Student: The target is dihydroneopterin aldolase from Alphaproteobacteria: MRDEGRSYQCLALRHLALEVRIGVNPAEKTAPQRVLVDVELMRGGGPFPAESLADCLDYDRVYRHLTESWPQRPHTELIEVLAEDLLAFCFEDPRVDACRVIITKPDIYGGRACPGIEVYRRRHG

The starting design is a 66-residue minibinder: DEVISKFLLFKDNGKNYKLRIYFDEDENEYVGELYRLKSDDPFGDYEDLVYKFKKEEVKELKKLIR

In silico complex, binder last:
């Protein structure tokens, strides 16, 4: 799939920064922290979703969910719960056959280390 | 049909590393692996496996990356 430079952005969000109430440590429970979210949506049926405007809309739907919903969530302790929320939302679109999500907490160790979670999931029929 | 891993990204001597822990369903055990990355991008295309942790080491790593 060649979509750079002249075609529509289709299937990925990268390094989306959000302020989210997340974490088990007491210091994390006092305020939101920055998380970085990466999402890759995968579609079956062919090597080219080449002219599908719907692929761009899927990106937009995921972007709006993340930017409008996640900053408003009550405190979540486990990062796995955020990953599951995002996966569930992505799979509500029946065209999505698989999804990879990555969520990181880049600031918690002052830039020295960045913990995160990665989930790859394929749709069950 | 899913892979779930927790990881820690860090720098050492100017090189980017990813410490990854996941459950291997085929071996029914947790696996810990250390990768050297080409960049700090978690989707990085080139990851070199540098070290595979022993079972007793993975047990301690799980305590650290909860």
């Amino acid at each position: 799939m060649r979509d750079e430079g002249r075609s529509y952005q289709c299937l990925a969000l990268r390094h989306l920064a959000l302020e989210v109430r997340i974490g088990v440590n007491p210091a994390e429970k006092t305020a939101p922290q920055r998380v970085l979210v990466d999402v890759e949506l995968m579609r079956g049926g062919g090597p080219f979703p080449a002219e599908s405007l719907a692929d761009c809309l899927d990106y937009d739907r995921v972007y709006r969910h993340l930017t409008e919903s996640w900053p408003q969530r009550p405190h979540t302790e486990l990062i796995e719960v955020l990953a599951e929320d995002l996966l569930a939302f992505c799979f509500e679109d029946p065209r999505v056959d698989a999804c990879r999500v990555i969520i990181t907490k880049p600031d918690i160790y002052g830039g020295r280390a960045c913990p995160g979670i990665e989930v790859y999931r394929r749709r069950h029929g | 049909d899913e892979v779930i891993s927790k990881f820690l990204l860090f720098k050492d001597n100017g090189k980017n590393y990813k410490l990854r822990i996941y459950f291997d369903e085929d071996e029914n055990e947790y696996v810990g692996e250390l990768y050297r990355l080409k960049s700090d991008d978690p989707f990085g295309d080139y990851e070199d496996l540098v070290y595979k942790f022993k079972k007793e080491e993975v047990k301690e790593l799980k305590k650290l990356i909860r």

How does it sit on the target?

Tutor: All structures and effects here come from computational prediction, not measurement. The binder's first strand pairs with a target strand: binder Val3, Ser5, Phe7 and Leu9 make backbone hydrogen bonds to target Tyr120, Glu118, Gly116 and Cys114. Binder Phe7, Pro42 and Phe43 gather around target Ile102. Salt bridges join binder Asp1, Glu2, Lys6 and Lys18 to target Arg122, Arg121, Glu80 and Glu118, respectively.

Student: What does changing binder Pro42 to Gln do?

Tutor: Predicted affinity is about the same. Either residue in this loop rests against target Ile102, so that contact apparently doesn't require proline's ring. The starting design remains the running best.

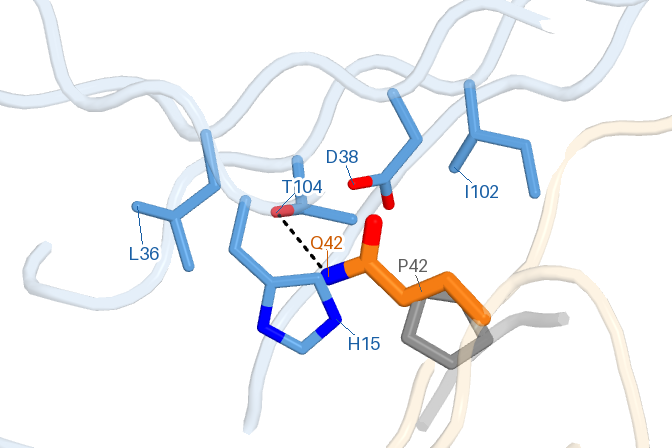
Pro42 to Gln near target Ile102 and Asp38, with the old side chain gray, the new one orange and target residues blue. In every panel, a dashed line is a polar contact in that particular model; the discussion ignores those that don't recur across predictions.

Student: And Glu2 to Trp with Leu9 to Trp?

Tutor: That variant ranks far lower. Trp2 still lies against target Arg121 but cannot form the salt bridge. Trp9 keeps the backbone bond to target Cys114 but loses the packing there. The salt bridges from binder Asp1 and Lys18 also disappear. Lost charge pairing and extra bulk may both contribute.

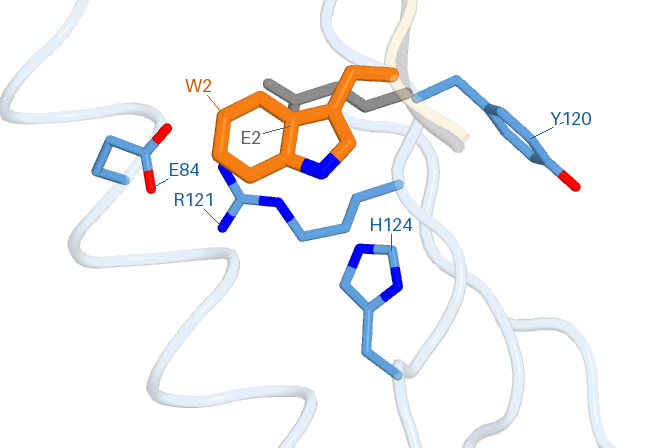
Glu2 to Trp beside target Arg121 and His124.

Student: What about Ser5 to Lys, Leu9 to Glu and Arg66 to Gln?

Tutor: Together they are predicted to weaken binding. Both strand positions keep their backbone bonds, but Glu9 stops packing against target Cys114, perhaps because a carboxylate suits that nonpolar contact poorly. Binder Lys18 loses its salt bridge and Pro42 leaves target Ile102, while position 66 stays peripheral. No single substitution can take the blame.

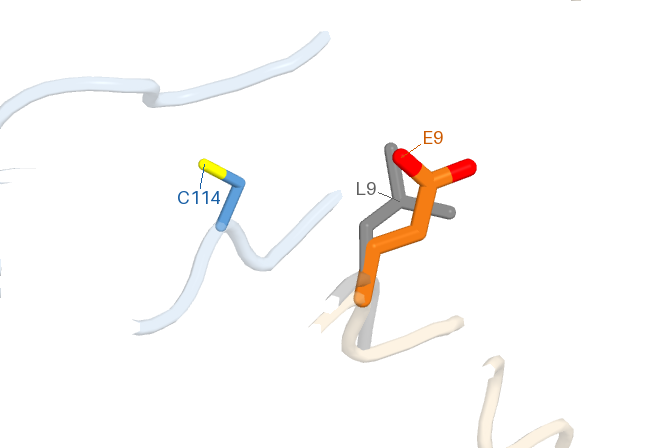
Leu9 to Glu next to target Cys114.

Student: How does Asp1 to Gly with Glu2 to Leu fare?

Tutor: Predicted affinity decreases. Gly1 bonds to the backbone of target Arg122 and Gly125, and Leu2 leans on target Arg121, but both salt bridges are gone. This suggests that the neighbouring arginines favor some negative charge at the binder's tip.

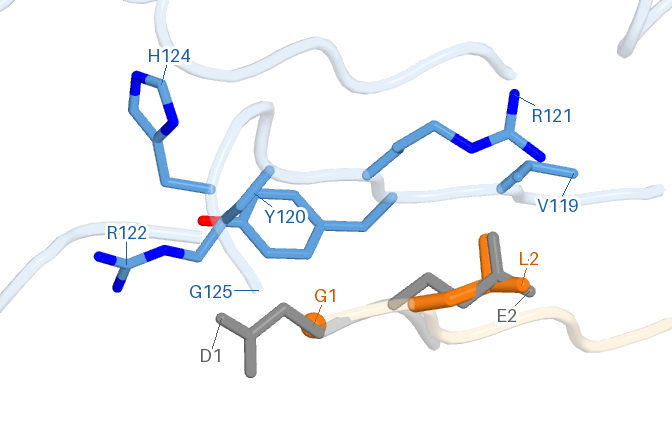
Asp1 to Gly and Glu2 to Leu, with target Arg121 and Arg122.

Student: Suppose we change Glu2 to Asp, Phe10 to Ile and Phe43 to His.

Tutor: The combination ranks lower. Asp2 preserves the salt bridge to target Arg121, but Ile10 only grazes target Ala113, where phenylalanine packed. His43 gains hydrogen bonds to target Arg14 and Asp38 while giving up packing on Arg100. Binder Asp1 also loses its backbone bond and salt bridge to target Arg122. The new polar contacts seem not to cover the losses.

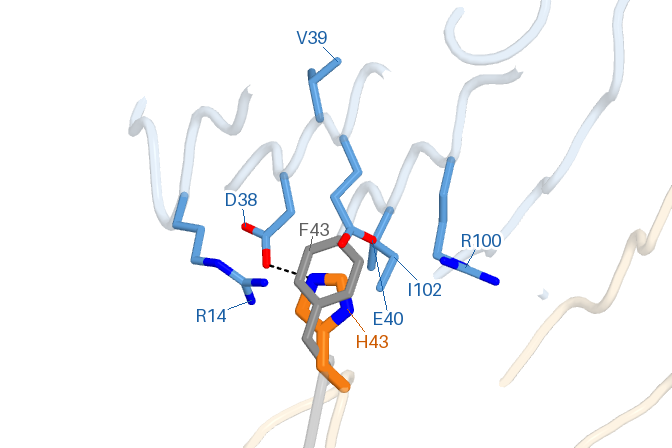
Phe43 to His among target Arg14, Asp38, Arg100 and Ile102.

Student: What happens with Lys6 to Asn and Phe43 to Leu?

Tutor: The ranking hardly moves, and neither is carried forward. Asn6 replaces lysine's packing and salt bridge with a hydrogen bond to target Glu80. Leu43 keeps contact with target Ile102 but not Asp38 or Arg100. Neither the charge at position 6 nor the ring at 43 looks indispensable.

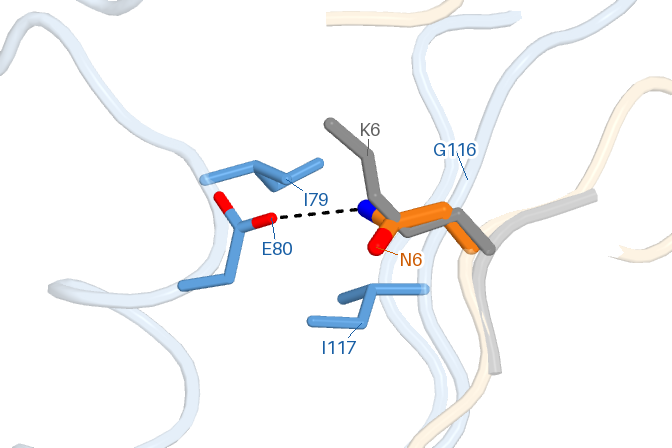
Lys6 to Asn near target Glu80 and Ile117.

Student: And Lys6 to Ser, Phe7 to Ala and Leu9 to Phe?

Tutor: This set is predicted to weaken binding. Ser6 no longer reaches target Glu80 or Ile117. Ala7 retains its backbone bond but loses the ring's packing across target Ile102, Thr104 and Gly116 through Glu118. Phe9 now reaches target Ile102 and Thr104, apparently without making up for the two shortened side chains.

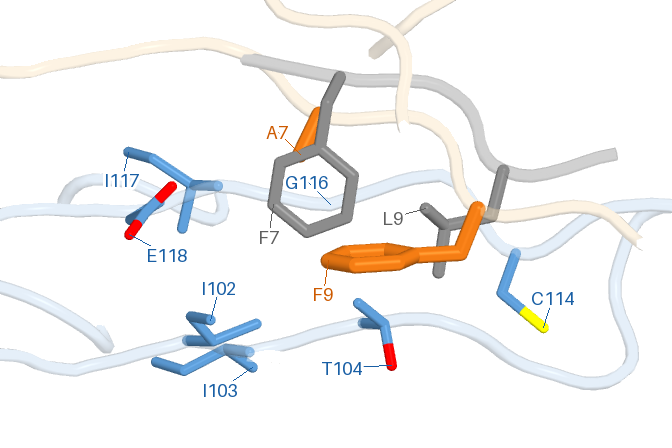
Phe7 to Ala and Leu9 to Phe, with target Ile102, Thr104 and Cys114.

Student: What of Lys11 to Tyr, Pro42 to Phe and Arg66 to Tyr?

Tutor: That variant ranks lower. Tyr11 skims target Arg112 as lysine did, Phe42 keeps the contact with target Ile102, and Tyr66 loses a faint touch on target Val24 and Asn25. These small differences don't readily explain the drop.

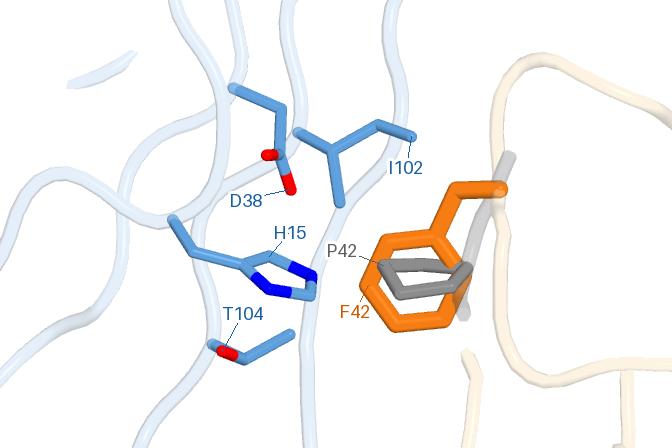
Pro42 to Phe near target Asp38 and Ile102.

Student: What does Ile4 to Thr do alone?

Tutor: Predicted affinity increases, making this the running best. Isoleucine packed against target Val119, whereas threonine hydrogen bonds to target Arg121. Binder Glu2 gains a bond to the backbone of target Arg122, and Val3's backbone gains one to target Arg121, although Asp1's backbone bond and Glu2's salt bridge are lost. Threonine plausibly fits because it keeps a branched, strand-favoring shape while offering a hydroxyl to the arginine.

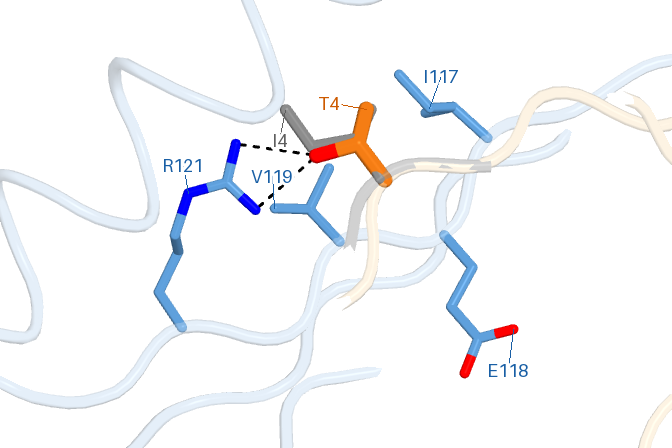
Ile4 to Thr beside target Val119 and Arg121.

Student: On that design, what about Glu2 to Met, Ser5 to Asp and Leu8 to Lys?

Tutor: It ranks far lower. The binder cannot be placed reliably, so its new contacts are unknown. Glu2 had engaged the target's arginines, and Leu8 had covered target Ala113 and Pro115. Removing that acid and putting a charge on a nonpolar patch are possible causes.

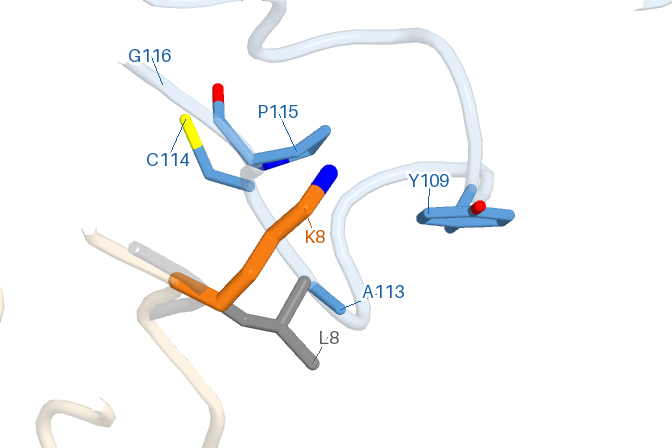
Leu8 to Lys, overlaid on the earlier design's pose, near target Ala113 and Pro115.

Student: How about Val3 to Tyr, Lys6 to Trp and Arg36 to Leu?

Tutor: These are predicted to strengthen binding, and all three join Thr4 in the running best. Tyr3 keeps valine's backbone bonds, adds packing on target Glu118 and Tyr120, and hydrogen bonds to Glu118. Trp6 lies against target Glu80 and Ile117 as lysine did, with a hydrogen bond replacing the salt bridge to Glu80. Position 36 has no consistent target contact before or after. The rings, each offering a broad surface and a hydrogen bond donor, are plausible contributors, but neither is tested alone.

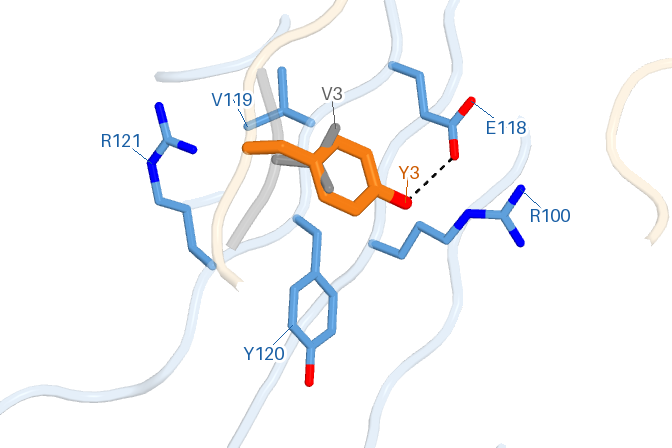
Val3 to Tyr with target Glu118 and Tyr120.

Student: What follows from Glu2 to Phe?

Tutor: Predicted affinity decreases. The ring still meets target Arg121 but loses glutamate's packing on Arg122 and its hydrogen bonds to target His124 and the Arg122 backbone. As a lone substitution, this is more direct evidence that the site prefers a polar, acidic side chain.

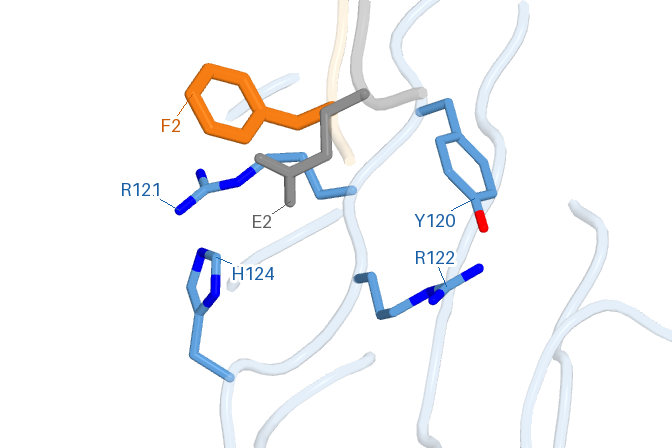
Glu2 to Phe near target Arg121, Arg122 and His124.

Student: And Ser5 to Asp by itself?

Tutor: It ranks about level, so serine stays. The backbone bond to target Glu118 persists with either side chain. That hints that the earlier drop involving Asp5 owed more to Met2 or Lys8, though the surrounding design differs.

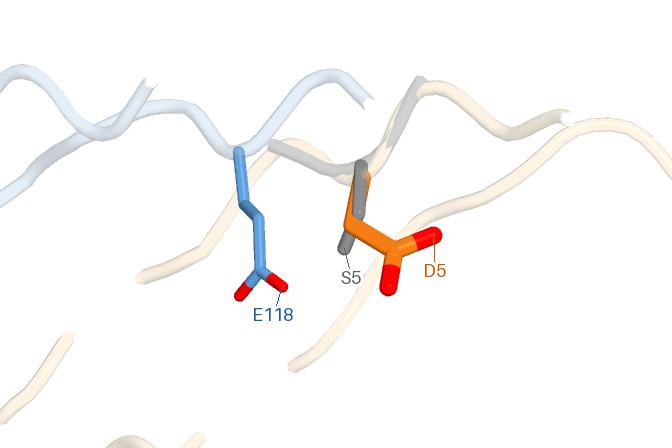
Ser5 to Asp beside target Glu118.

Student: Does Leu64 to Asn matter?

Tutor: Predicted binding is essentially unchanged, and the running best stands. Both residues at this helix position merely brush target Tyr109, so there is probably little to gain or lose.

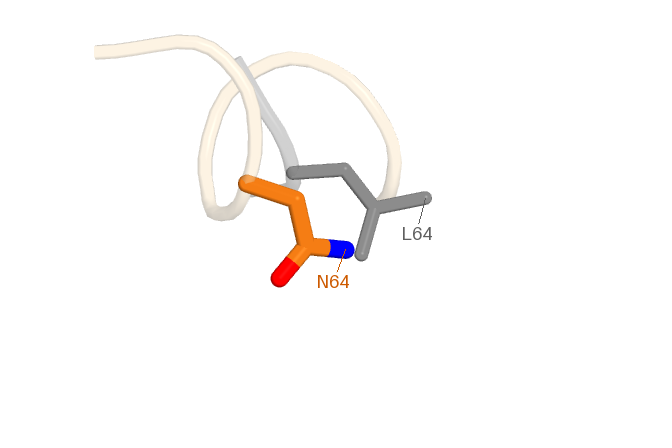
Leu64 to Asn, with no target residue near enough to draw.

Student: What about Asp1 to Ser with Glu2 to Asp?

Tutor: Predicted affinity holds about steady, and the pair isn't kept. Ser1 gives up the salt bridge to target Arg122, but Asp2 forms one instead. Bonds from binder Tyr3 and Thr4 to target Arg121 are lost, as is position 2's bond to target His124. A single acid at this tip may be enough.

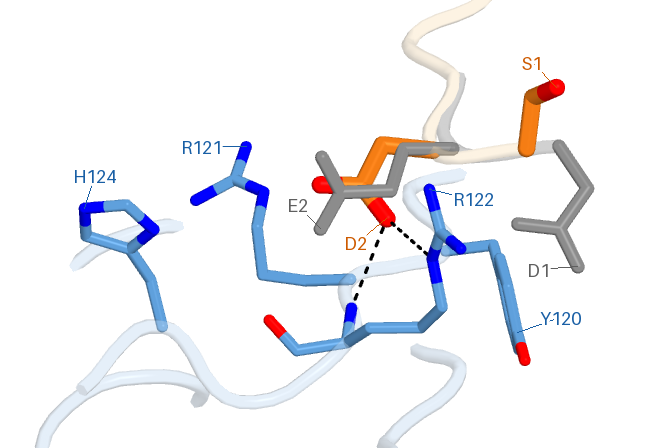
Asp1 to Ser and Glu2 to Asp, with target Arg121 and Arg122.

Student: What does Leu9 to Pro do?

Tutor: It is predicted to weaken binding sharply. Proline touches target Cys114, but the backbone hydrogen bond to that residue vanishes, and binder Phe10 comes off target Ala113. Proline has no amide hydrogen to donate and fits strands poorly, which probably disrupts this end of the pairing.

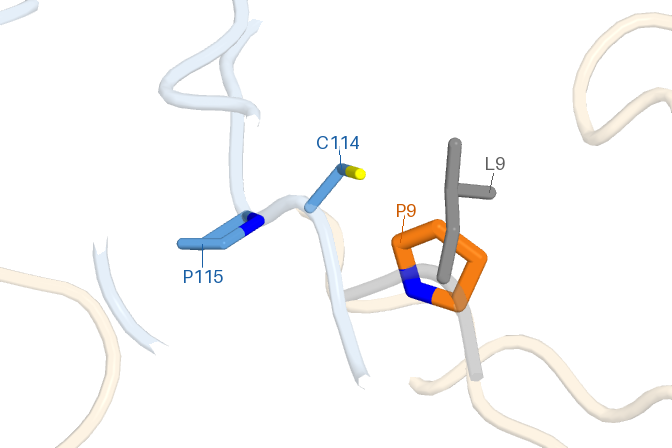
Leu9 to Pro next to target Cys114 and Pro115.

Student: And Phe7 to Trp?

Tutor: The variant ranks lower. Trp7 keeps the backbone bond and still contacts target Ile102, Gly116 and Glu118, but loses Pro115 and Ile117. The larger ring seems to match this surface less closely.

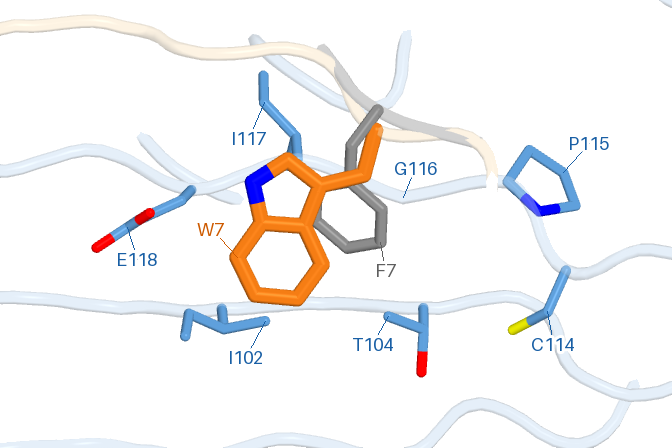
Phe7 to Trp among target Ile102, Pro115, Gly116 and Ile117.

Student: What happens with Asp1 to Ser and Ser5 to Lys?

Tutor: This pair ranks higher and becomes the running best. Ser1 loses the salt bridge to target Arg122, while Lys5 keeps the backbone bond to target Glu118. Elsewhere, binder Leu8 gains packing on target Cys114, and Leu64's backbone bonds to target Tyr109. Lysine might complement the charge of Glu118, but no salt bridge appears between them, so the contacts don't clearly explain the gain. Both substitutions also occur in earlier variants that bring no improvement, so neither earns the credit alone.

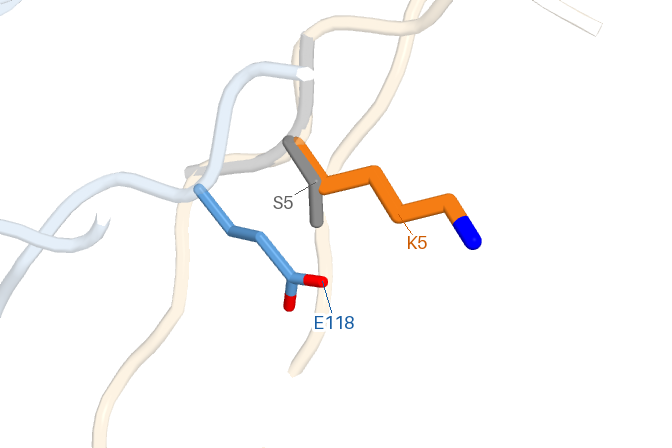
Ser5 to Lys beside target Glu118.

Student: Which design is best overall?

Tutor: That one, which ranks far higher than the start and has a confidently predicted interface. It carries Asp1 to Ser, Val3 to Tyr, Ile4 to Thr, Ser5 to Lys, Lys6 to Trp and Arg36 to Leu: SEYTKWFLLFKDNGKNYKLRIYFDEDENEYVGELYLLKSDDPFGDYEDLVYKFKKEEVKELKKLIR

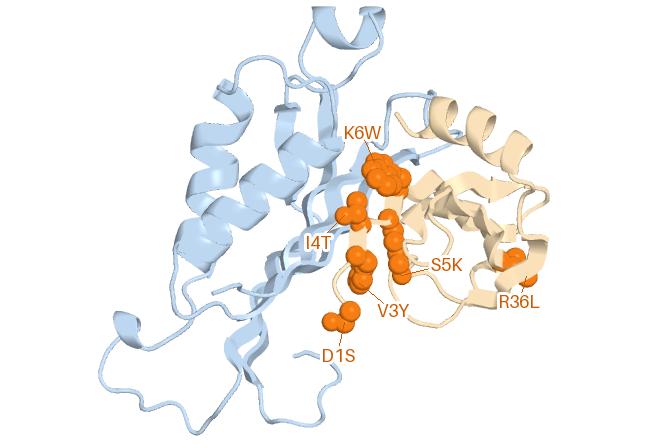
The final complex, with the target pale blue, the binder pale orange and side chains that differ from the start as orange spheres.

Student: So what does this target want from a binder?

Tutor: The predictions favor an unbroken strand whose positions 3, 5, 7 and 9 pair with the target backbone from Tyr120 to Cys114. They favor an acid at binder position 2, near target Arg121 and Arg122, and threonine at 4 to hydrogen bond with Arg121. Aromatic donors at 3 and 6, facing target Glu118 and Glu80, are favored as part of a combination. Phenylalanine is the best fit tried at 7, over target Ile102 and Gly116, while binder Leu8 and Phe10 cover the nonpolar patch around target Ala113. Binder positions 1, 5, 42 and 64 look more tolerant.

The clearest things to avoid are proline at 9, a hydrophobic residue at 2 and tryptophan at 7. Alanine at 7, lysine at 8 and aromatic or acidic residues at 9 also look unfavorable, though that evidence comes only from combined substitutions.